The starting design is a 65-residue minibinder that lays two helices against a largely helical surface of the ISSoc2 resolvase from Nostocales. All structures and binding outcomes described here are computed predictions, not measurements.

Target sequence, possibly a single domain of the protein: MPVNYVPPRVAATRLGVSTKTLERWLEDGKIEGIFTQGGQRRYNLDSVIPVRRGNPADERVILLYARVSSRGQKNDLEQQIEFLTARYPDAEIITDIGSGLNFKRKGLQALLDRVLTNTCKLVVISGLELSPDAESLFYEMCNFHKCEIKKWEDLLKI

Starting binder sequence: SIDEEIRRVGLKHVKVVFKLLRIIEELDEKGYKEEAKEVKKEFIELILLTMELFKLSNKIKKANQ

Folding the sequences together gives this model.
């Protein structure tokens, strides 16, 4: 894949921001940049993932989302919550009992609202069960807000 | 195929979603906080609709297997 490094003026014009903003984005990790041998800054426009402008507050919370498909799995849900709470004692918790295909479920809507309001620095998910493209959309929304995502399954590997 | 056409529409919706996110952030930065809040509520429905398109595409794909 070709990498397109451009001068600051070109990057500013293409991205609709000032060169001062580009310097802040570089410091914040929102854009990749290099120096040429002549000491001129260059920016990689392909590295810009849509992200929220401004610095997220350090006081943002950790959010735990857990879902099981039926009431018969409620003990599994409670065990997941106990494990996650032990690891993240100050985290907020959202749960759903019901089909992953029900996008009207209140927990999923609450999860989306919390991410979109820029209140979370980390989301740990279990049982989200969206289609691959819907999961990609959710991941990109989290990335837009500089919100890290972890899967419960990945936390079990030590 | 019909499932692939639905998926392409969903992907176009994703592009609109991110353009709107930038506009919402700009409204908030310029002090239009109530306007940003109002748009955000409709925005959640757009996201859910886009996810429903991907769900439908996947359902049709599985039905054709």
């Amino acid at each position: 894949m070709p990498v397109n490094y451009v001068p600051p003026r070109v990057a500013a014009t293409r991205l609709g921001v000032s060169t001062k903003t580009l310097e802040r984005w570089l410091e914040d990790g929102k854009i990749e940049g290099i120096f040429t041998q002549g000491g001129q800054r260059r920016y990689n426009l392909d590295s810009v993932i849509p992200v929220r402008r401004g610095n997220p507050a350090d006081e943002r919370v950790i959010l735990l989302y857990a879902r099981v498909s039926s009431r018969g799995q409620k003990n599994d849900l409670e065990q997941q919550i106990e494990f996650l709470t032990a690891r993240y004692p100050d985290a907020e918790i959202i749960t759903d009992i019901g089909s992953g295909l029900n996008f009207k479920r209140k927990g999923l809507q609450a999860l989306l609202d919390r991410v979109l309001t820029n209140t979370c620095k980390l989301v740990v998910i279990s049982g989200l069960e969206l289609s691959p493209d819907a999961e990609s959309l959710f991941y990109e929304m989290c990335n837009f807000h500089k919100c890290e995502i972890k899967k419960w399954e990945d936390l079990l590997k030590i | 195929s019909i499932d692939e056409e639905i998926r392409r529409v969903g992907l176009k919706h994703v592009k609109v979603v991110f353009k709107l996110l930038r506009i919402i952030e700009e409204l908030d930065e310029k002090g239009y906080k109530e306007e940003a809040k109002e748009v955000k509520k409709e925005f959640i429905e757009l996201i859910l609709l886009t996810m429903e398109l991907f769900k439908l595409s996947n359902k049709i794909k599985k039905a054709n297997q």

The binder's second helix runs along a hydrophobic strip formed by target Phe103, Leu112, Leu116, Leu130, Ala134, Leu137 and Met141. Its first helix lies alongside, gathering Phe18, Leu21 and Arg22 around target Phe144, while binder Arg7 forms a salt bridge with target Asp133. Each variant makes one edit to the running best, initially this design, and is compared with it.

## Variant 1: p.Ile47Glu

Binder Ile47, on the second helix, sits among target Leu112, Leu116 and Met141. With p.Ile47Glu, predicted binding comes out far weaker than for the running best. The variant cannot be placed reliably on the target, probably because burying a carboxylate among nonpolar side chains is costly.

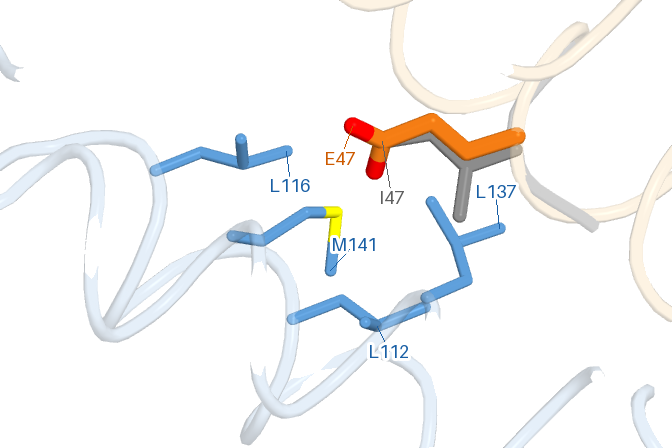
The p.Ile47Glu variant laid onto the earlier pose, with the old side chain gray, the new one orange, and target Leu112, Leu116, Leu137 and Met141 blue. The close-ups each come from a single predicted structure, whose polar contacts are dashed; the discussion ignores those that don't recur across predictions.

## Variant 2: p.Phe54Ile

Farther along that helix, binder Phe54 rests against target Asp133 and Ala134. From what the model says, p.Phe54Ile likely diminishes binding. No dependable arrangement emerges, but a shorter, branched side chain plausibly fails to cover the surface that the flat ring reaches.

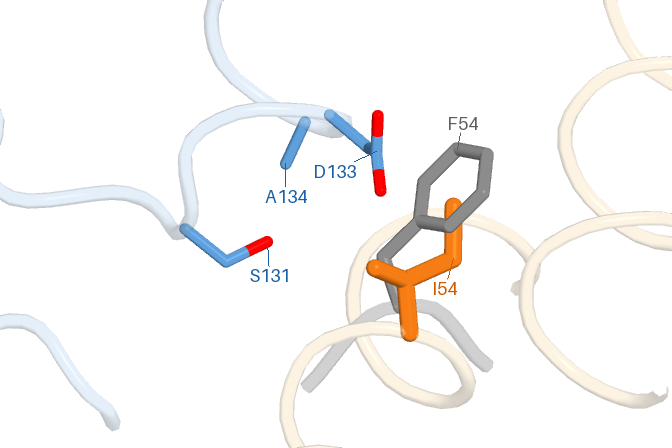
The p.Phe54Ile variant laid onto the earlier pose, beside target Ser131, Asp133 and Ala134.

## Variant 3: p.Leu48Gly

Binder Leu48 contacts target Gln109 and Leu112. Under p.Leu48Gly, binding to the target is predicted to be impaired. The binder's placement becomes uncertain. Glycine both removes the contacting side chain and tends to loosen a helix, and either could contribute.

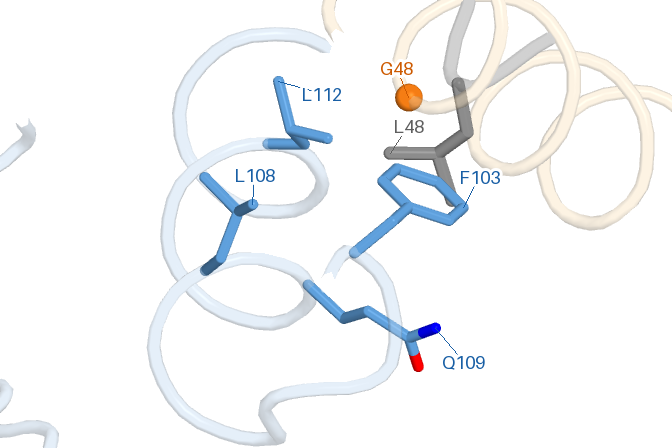
The p.Leu48Gly site with target Phe103, Leu108, Gln109 and Leu112.

## Variant 4: p.Met51Phe

Binder Met51 reaches from the second helix into a pocket lined by target Phe103, Leu130, Ala134 and Leu137. The computed result for p.Met51Phe is much tighter binding, and this variant becomes the running best. The ring meets the same residues, so the gain probably comes from filling the pocket more fully with a less flexible side chain.

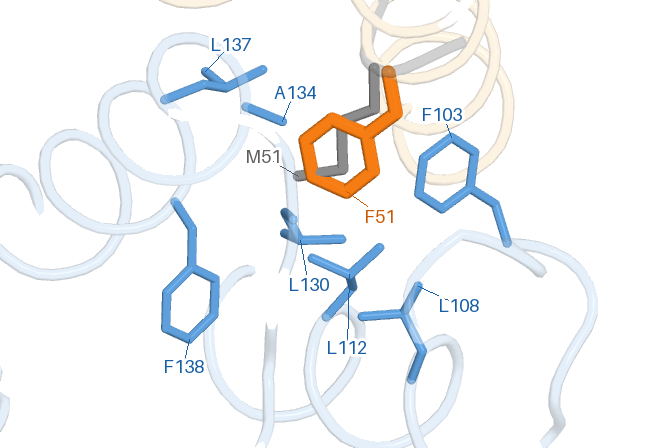
The p.Met51Phe edit amid target residues including Phe103, Leu130, Ala134 and Leu137.

## Variant 5: p.Glu52Arg

Next door, binder Glu52 lies against target Phe103. With p.Glu52Arg, modelled binding comes out far weaker than for the running best. There is no trustworthy bound arrangement to inspect. Reversing the charge may upset the local electrostatics, though the original contact alone does not explain so large a loss.

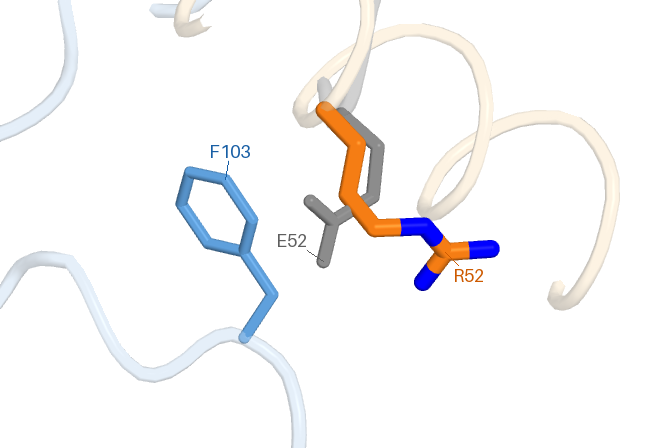
The p.Glu52Arg edit beside target Phe103.

## Variant 6: p.Lys37His

Binder Lys37, early in the second helix, has no consistent partner on the target. The model suggests that p.Lys37His has essentially no effect on binding, and lysine stays. Histidine does reach target Thr117, but this peripheral contact seems to add little.

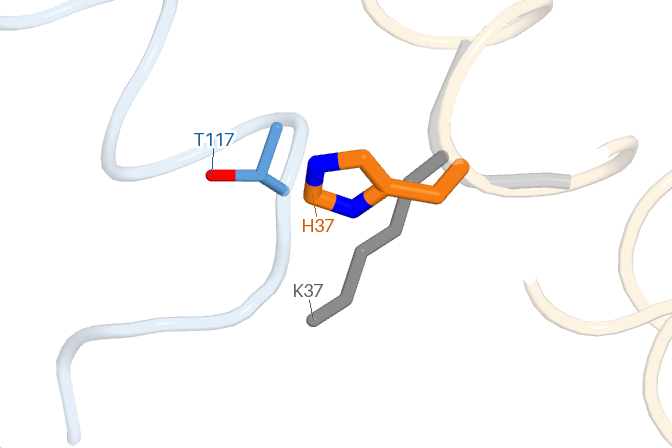
The p.Lys37His edit near target Thr117, with the old binder laid onto the new pose.

## Variant 7: p.Lys40Arg

One turn along, binder Lys40 leans on target Leu116. Predicted binding under p.Lys40Arg is improved, and the edit is carried forward. Arginine keeps that contact, hydrogen-bonds to the backbone of target Leu116 and reaches target Thr117; elsewhere, binder Glu25 meets target His145. The longer reach and extra donors of the guanidinium group probably secure this end of the interface.

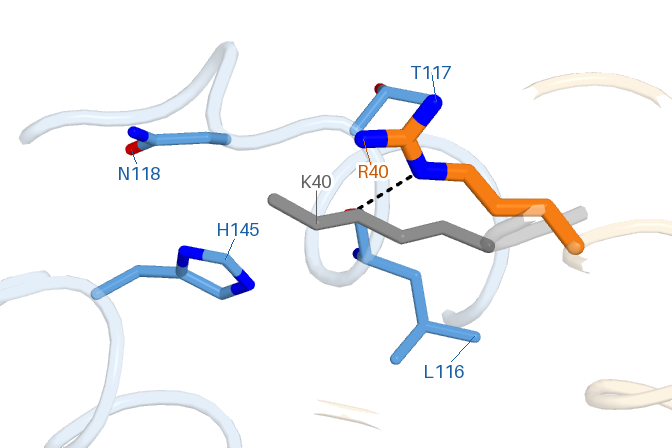
The p.Lys40Arg edit with target Leu116, Thr117, Asn118 and His145.

## Variant 8: p.Phe43Ala

Binder Phe43, on the second helix, also presses against target Leu116. For p.Phe43Ala, the computation gives tighter binding, so this edit joins the running best.

Alanine only grazes target Leu116, but its neighbours rearrange. Binder Leu21 now reaches that leucine, binder Arg40 forms a salt bridge with target Asp113, and binder Ile44 trades target Leu116 for Leu112. Binder Glu25 loses touch with target Phe144 and His145. Removing the bulky ring may let the helices settle into a better fit.

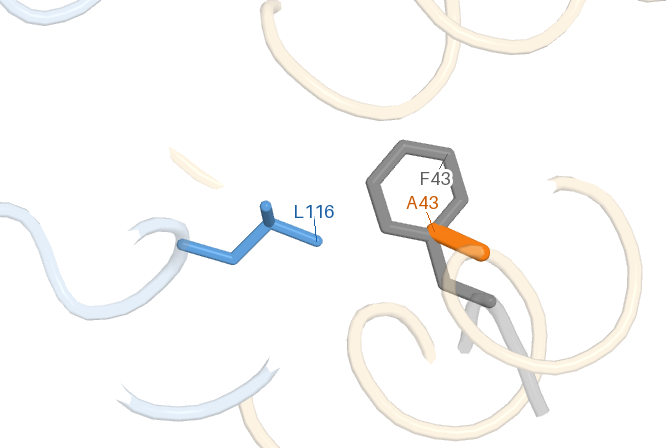
The p.Phe43Ala edit near target Leu116, with the old binder laid onto the new pose.

## Variant 9: p.Val14Leu

On the first helix, binder Val14 touches target Leu137. With p.Val14Leu, binding is expected to be weaker than for the running best. Leucine keeps the same partner, but binder Phe51 loses a contact it has by now acquired with target Leu108. The extra bulk may nudge the binder out of its seat.

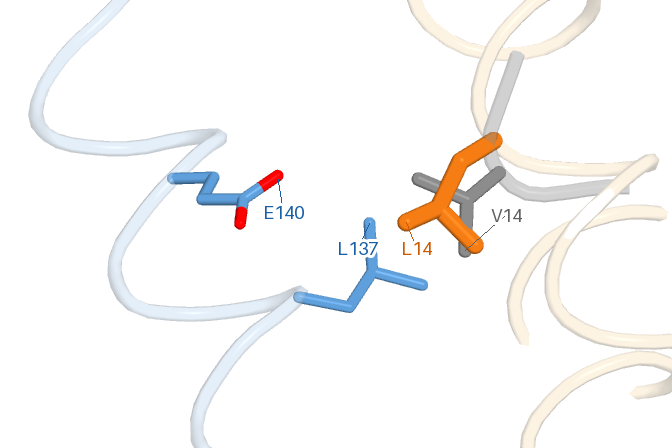
The p.Val14Leu edit beside target Leu137 and Glu140.

## Variant 10: p.Lys55Arg

Late in the second helix, binder Lys55 lies along target Leu101 and Phe103 and hydrogen-bonds to that leucine's backbone. According to the model, p.Lys55Arg likely leaves binding much the same, and it is not kept. Arginine retains both partners without the hydrogen bond, while target Leu108 touches binder Leu48 instead of Phe51. Either long, basic side chain appears adequate.

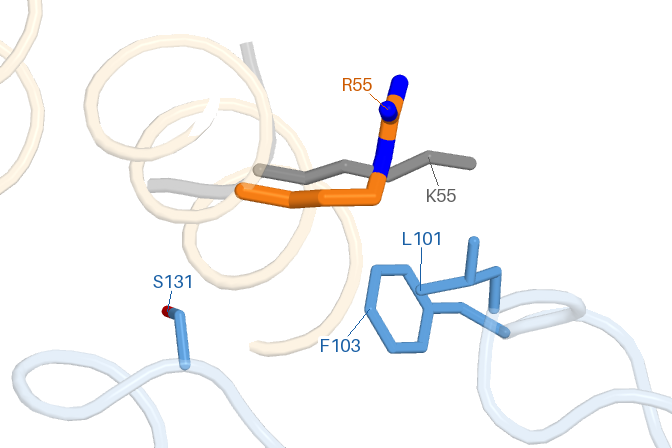
The p.Lys55Arg edit with target Leu101, Phe103 and Ser131.

## Variant 11: p.Phe51Ile

In the running best, binder Phe51 contacts target Phe103, Leu108, Leu130, Ala134 and Leu137. Modelled binding under p.Phe51Ile is impaired. Isoleucine reaches only target Ala134, and binder Lys55 loses its hold on target Leu101 and Phe103. New contacts elsewhere, including binder Asn58 with target Ser131, apparently cannot make up for an underfilled pocket.

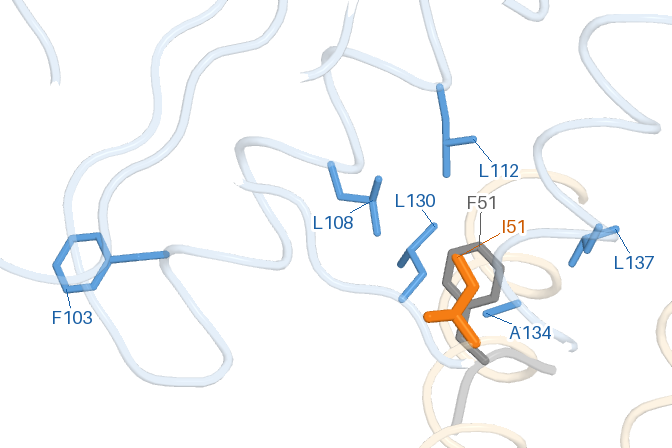
The p.Phe51Ile edit among target Phe103, Leu108, Leu112, Leu130, Ala134 and Leu137.

## Variant 12: p.Leu21Met

Binder Leu21, on the first helix, touches target Leu116 and Phe144. Computed binding for p.Leu21Met is essentially unaltered, so leucine stays. Methionine keeps both partners and adds target Met141, and binder Ile44 regains target Leu116. The two similarly sized hydrophobic residues seem interchangeable here.

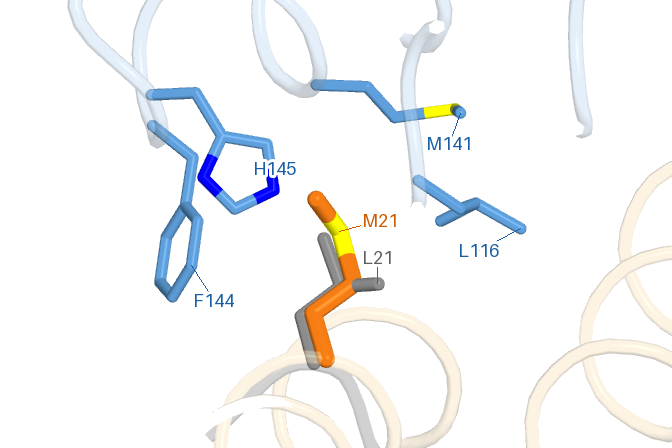
The p.Leu21Met edit with target Leu116, Met141, Phe144 and His145.

## Variant 13: p.Phe54Ile

This edit recurs in the updated binder, where Phe54 still covers target Asp133 and Ala134. With p.Phe54Ile, predicted binding comes out far weaker than for the running best. Isoleucine retains only target Asp133, binder Arg7 loses its close packing against that aspartate, and binder Phe51 parts from target Leu108. Losses in both backgrounds suggest that the ring's shape matters beyond its hydrophobicity.

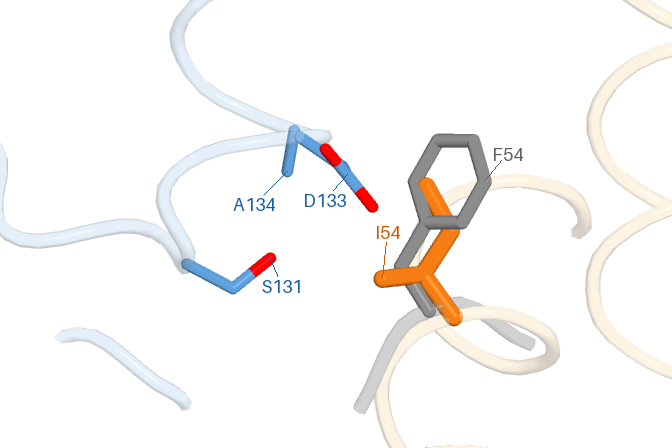
The p.Phe54Ile edit beside target Ser131, Asp133 and Ala134.

## Variant 14: p.Val17Phe

Binder Val17, on the first helix, makes only glancing contact with target Met141. From what the model says, p.Val17Phe likely has little effect on binding, and valine is retained. The ring engages target Leu137 and Met141, but among other shifts, binder Ile47 loses target Met141 and binder Ile44 loses target Leu112. The gains and losses plausibly cancel.

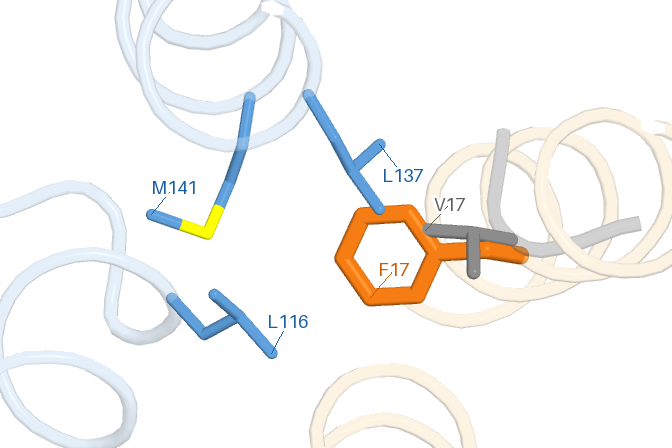
The p.Val17Phe edit with target Leu116, Leu137 and Met141.

## Variant 15: p.Phe51Glu

Here a carboxylate replaces the ring of binder Phe51, which spans the pocket between target Phe103 and Leu137. Binding under p.Phe51Glu is predicted to be impaired. Glutamate touches only target Leu130 and Ala134, and binder Lys55 lets go of target Leu101 and Phe103. A charge probably suits this oily pocket poorly, even though binder Glu25 gains a salt bridge with target Arg53 elsewhere.

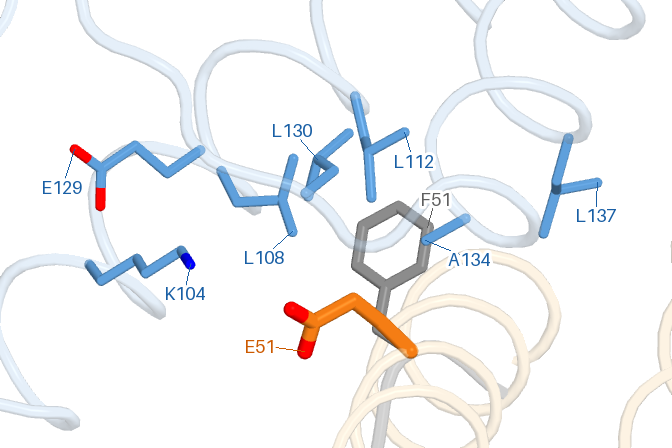
The p.Phe51Glu edit amid target residues including Leu108, Leu130, Ala134 and Leu137.

## Variant 16: p.Phe51Pro

Binder Phe51 enters that same hydrophobic pocket from within a helix. The calculation for p.Phe51Pro gives much weaker binding. The complex is too uncertain to read contacts from. Proline lacks both the ring's reach and the amide hydrogen a helix needs, so it probably empties the pocket and distorts the backbone.

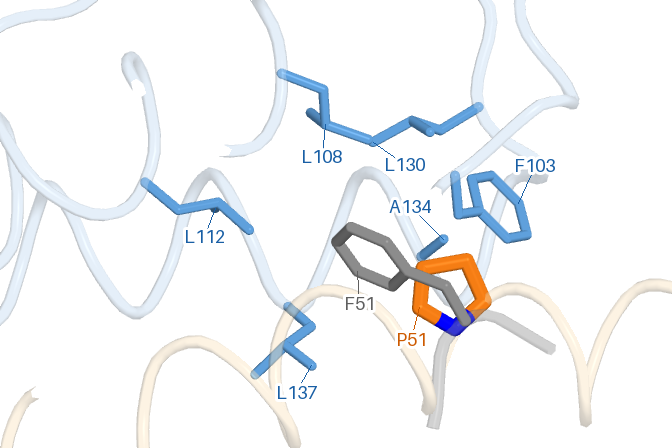
The p.Phe51Pro variant laid onto the earlier pose, near target residues including Phe103, Leu130, Ala134 and Leu137.

## Variant 17: p.Phe51Trp

A larger aromatic now takes the place of binder Phe51 among target Phe103, Leu108, Leu130, Ala134 and Leu137. With p.Phe51Trp, predicted binding comes out about equal to the running best, which keeps phenylalanine. Tryptophan adds target Leu112 and Phe138 and a hydrogen bond to the backbone of target Ala134, but gives up target Leu137. The pocket seems to accept either ring, with no clear reward for the extra size.

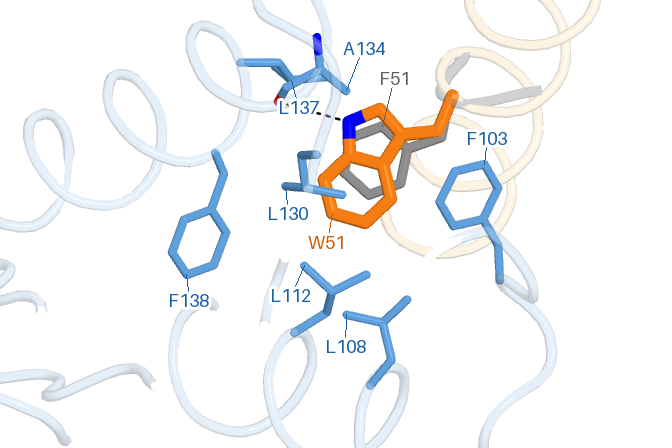
The p.Phe51Trp edit amid target residues including Phe103, Leu112, Ala134 and Phe138.

## Variant 18: p.Thr50Tyr

Binder Thr50, on the second helix, sits against target Leu137. The model indicates that p.Thr50Tyr likely diminishes binding sharply. Tyrosine keeps that partner and binder Ile44 regains target Leu116, so the contacts do not explain the loss. Crowding by the much larger side chain is one possibility.

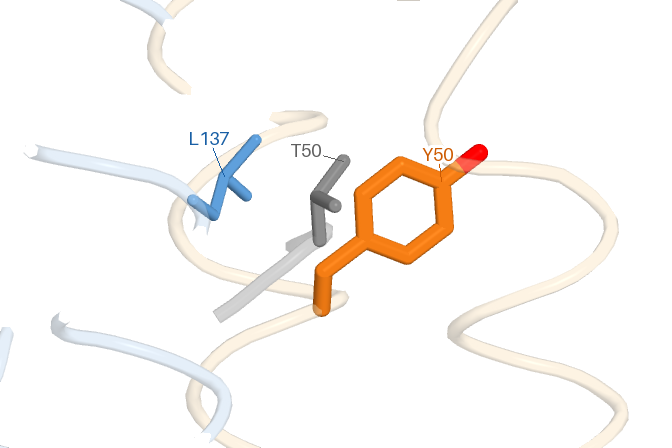
The p.Thr50Tyr edit beside target Leu137.

## Variant 19: p.Arg7Lys

Near the start of the first helix, binder Arg7 lies against target Asp133 in a salt bridge. Under p.Arg7Lys, computed binding is essentially preserved, and arginine stays. Lysine makes the same interactions, suggesting that either positive group will serve.

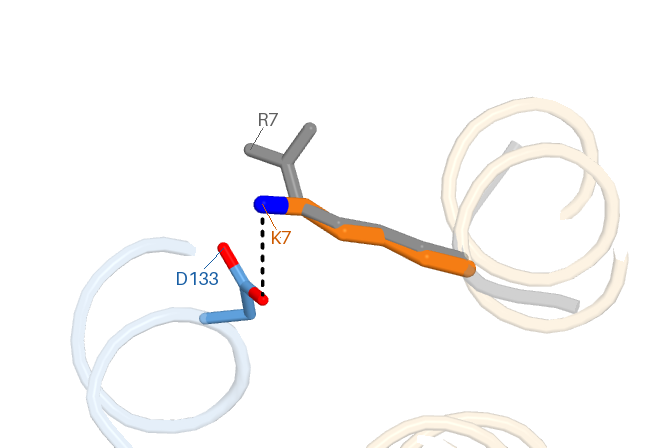
The p.Arg7Lys edit beside target Asp133.

## The resulting design

The overall best is variant 8, which carries p.Met51Phe, p.Lys40Arg and p.Phe43Ala. It is predicted to bind far better than the starting design, and its interface is modelled with confidence.

Final binder sequence: SIDEEIRRVGLKHVKVVFKLLRIIEELDEKGYKEEAKEVRKEAIELILLTFELFKLSNKIKKANQ

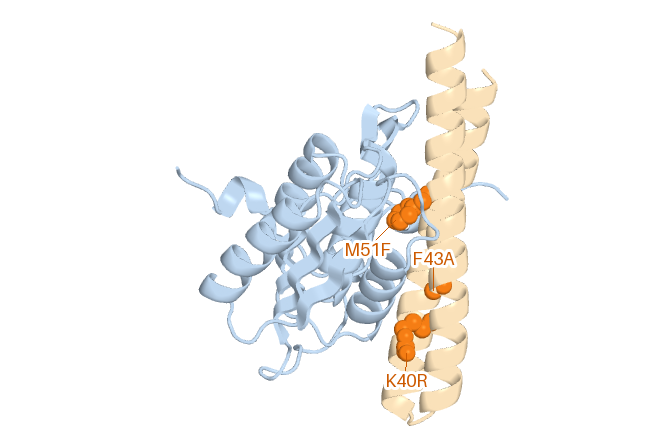
The whole final complex, with the target pale blue, the binder pale orange, and the side chains changed by p.Lys40Arg, p.Phe43Ala and p.Met51Phe as orange spheres.

## What this target wants from a binder

The predictions favor an interface carried by the second helix, with an aromatic ring at binder position 51 filling the pocket around target Phe103, Leu130 and Ala134. Phenylalanine and tryptophan do about equally well, while methionine, isoleucine, glutamate and proline fall short. They also favor keeping binder Phe54 over target Asp133 and Ala134, and the hydrophobic binder residues Ile47 and Leu48 against target Leu112.

Around that core, modest size is favored at several binder positions: alanine over phenylalanine at 43, valine over leucine at 14, and threonine over tyrosine at 50. Positions 17 and 21 tolerate the hydrophobic replacements tried. Binder Phe18 makes broad contact around target Leu137, Met141 and Phe144, though no variant tests it.

At the edges, the predictions favor arginine at binder position 40, near target Asp113 and Leu116, and accept either lysine or arginine at 7 and 55. They argue against acidic side chains at 47 or 51, glycine at 48, proline at 51, and replacing binder Glu52 with arginine. Extra contacts alone often leave predicted binding unchanged, so a side chain is best chosen for how it fits its site and lets its neighbours sit.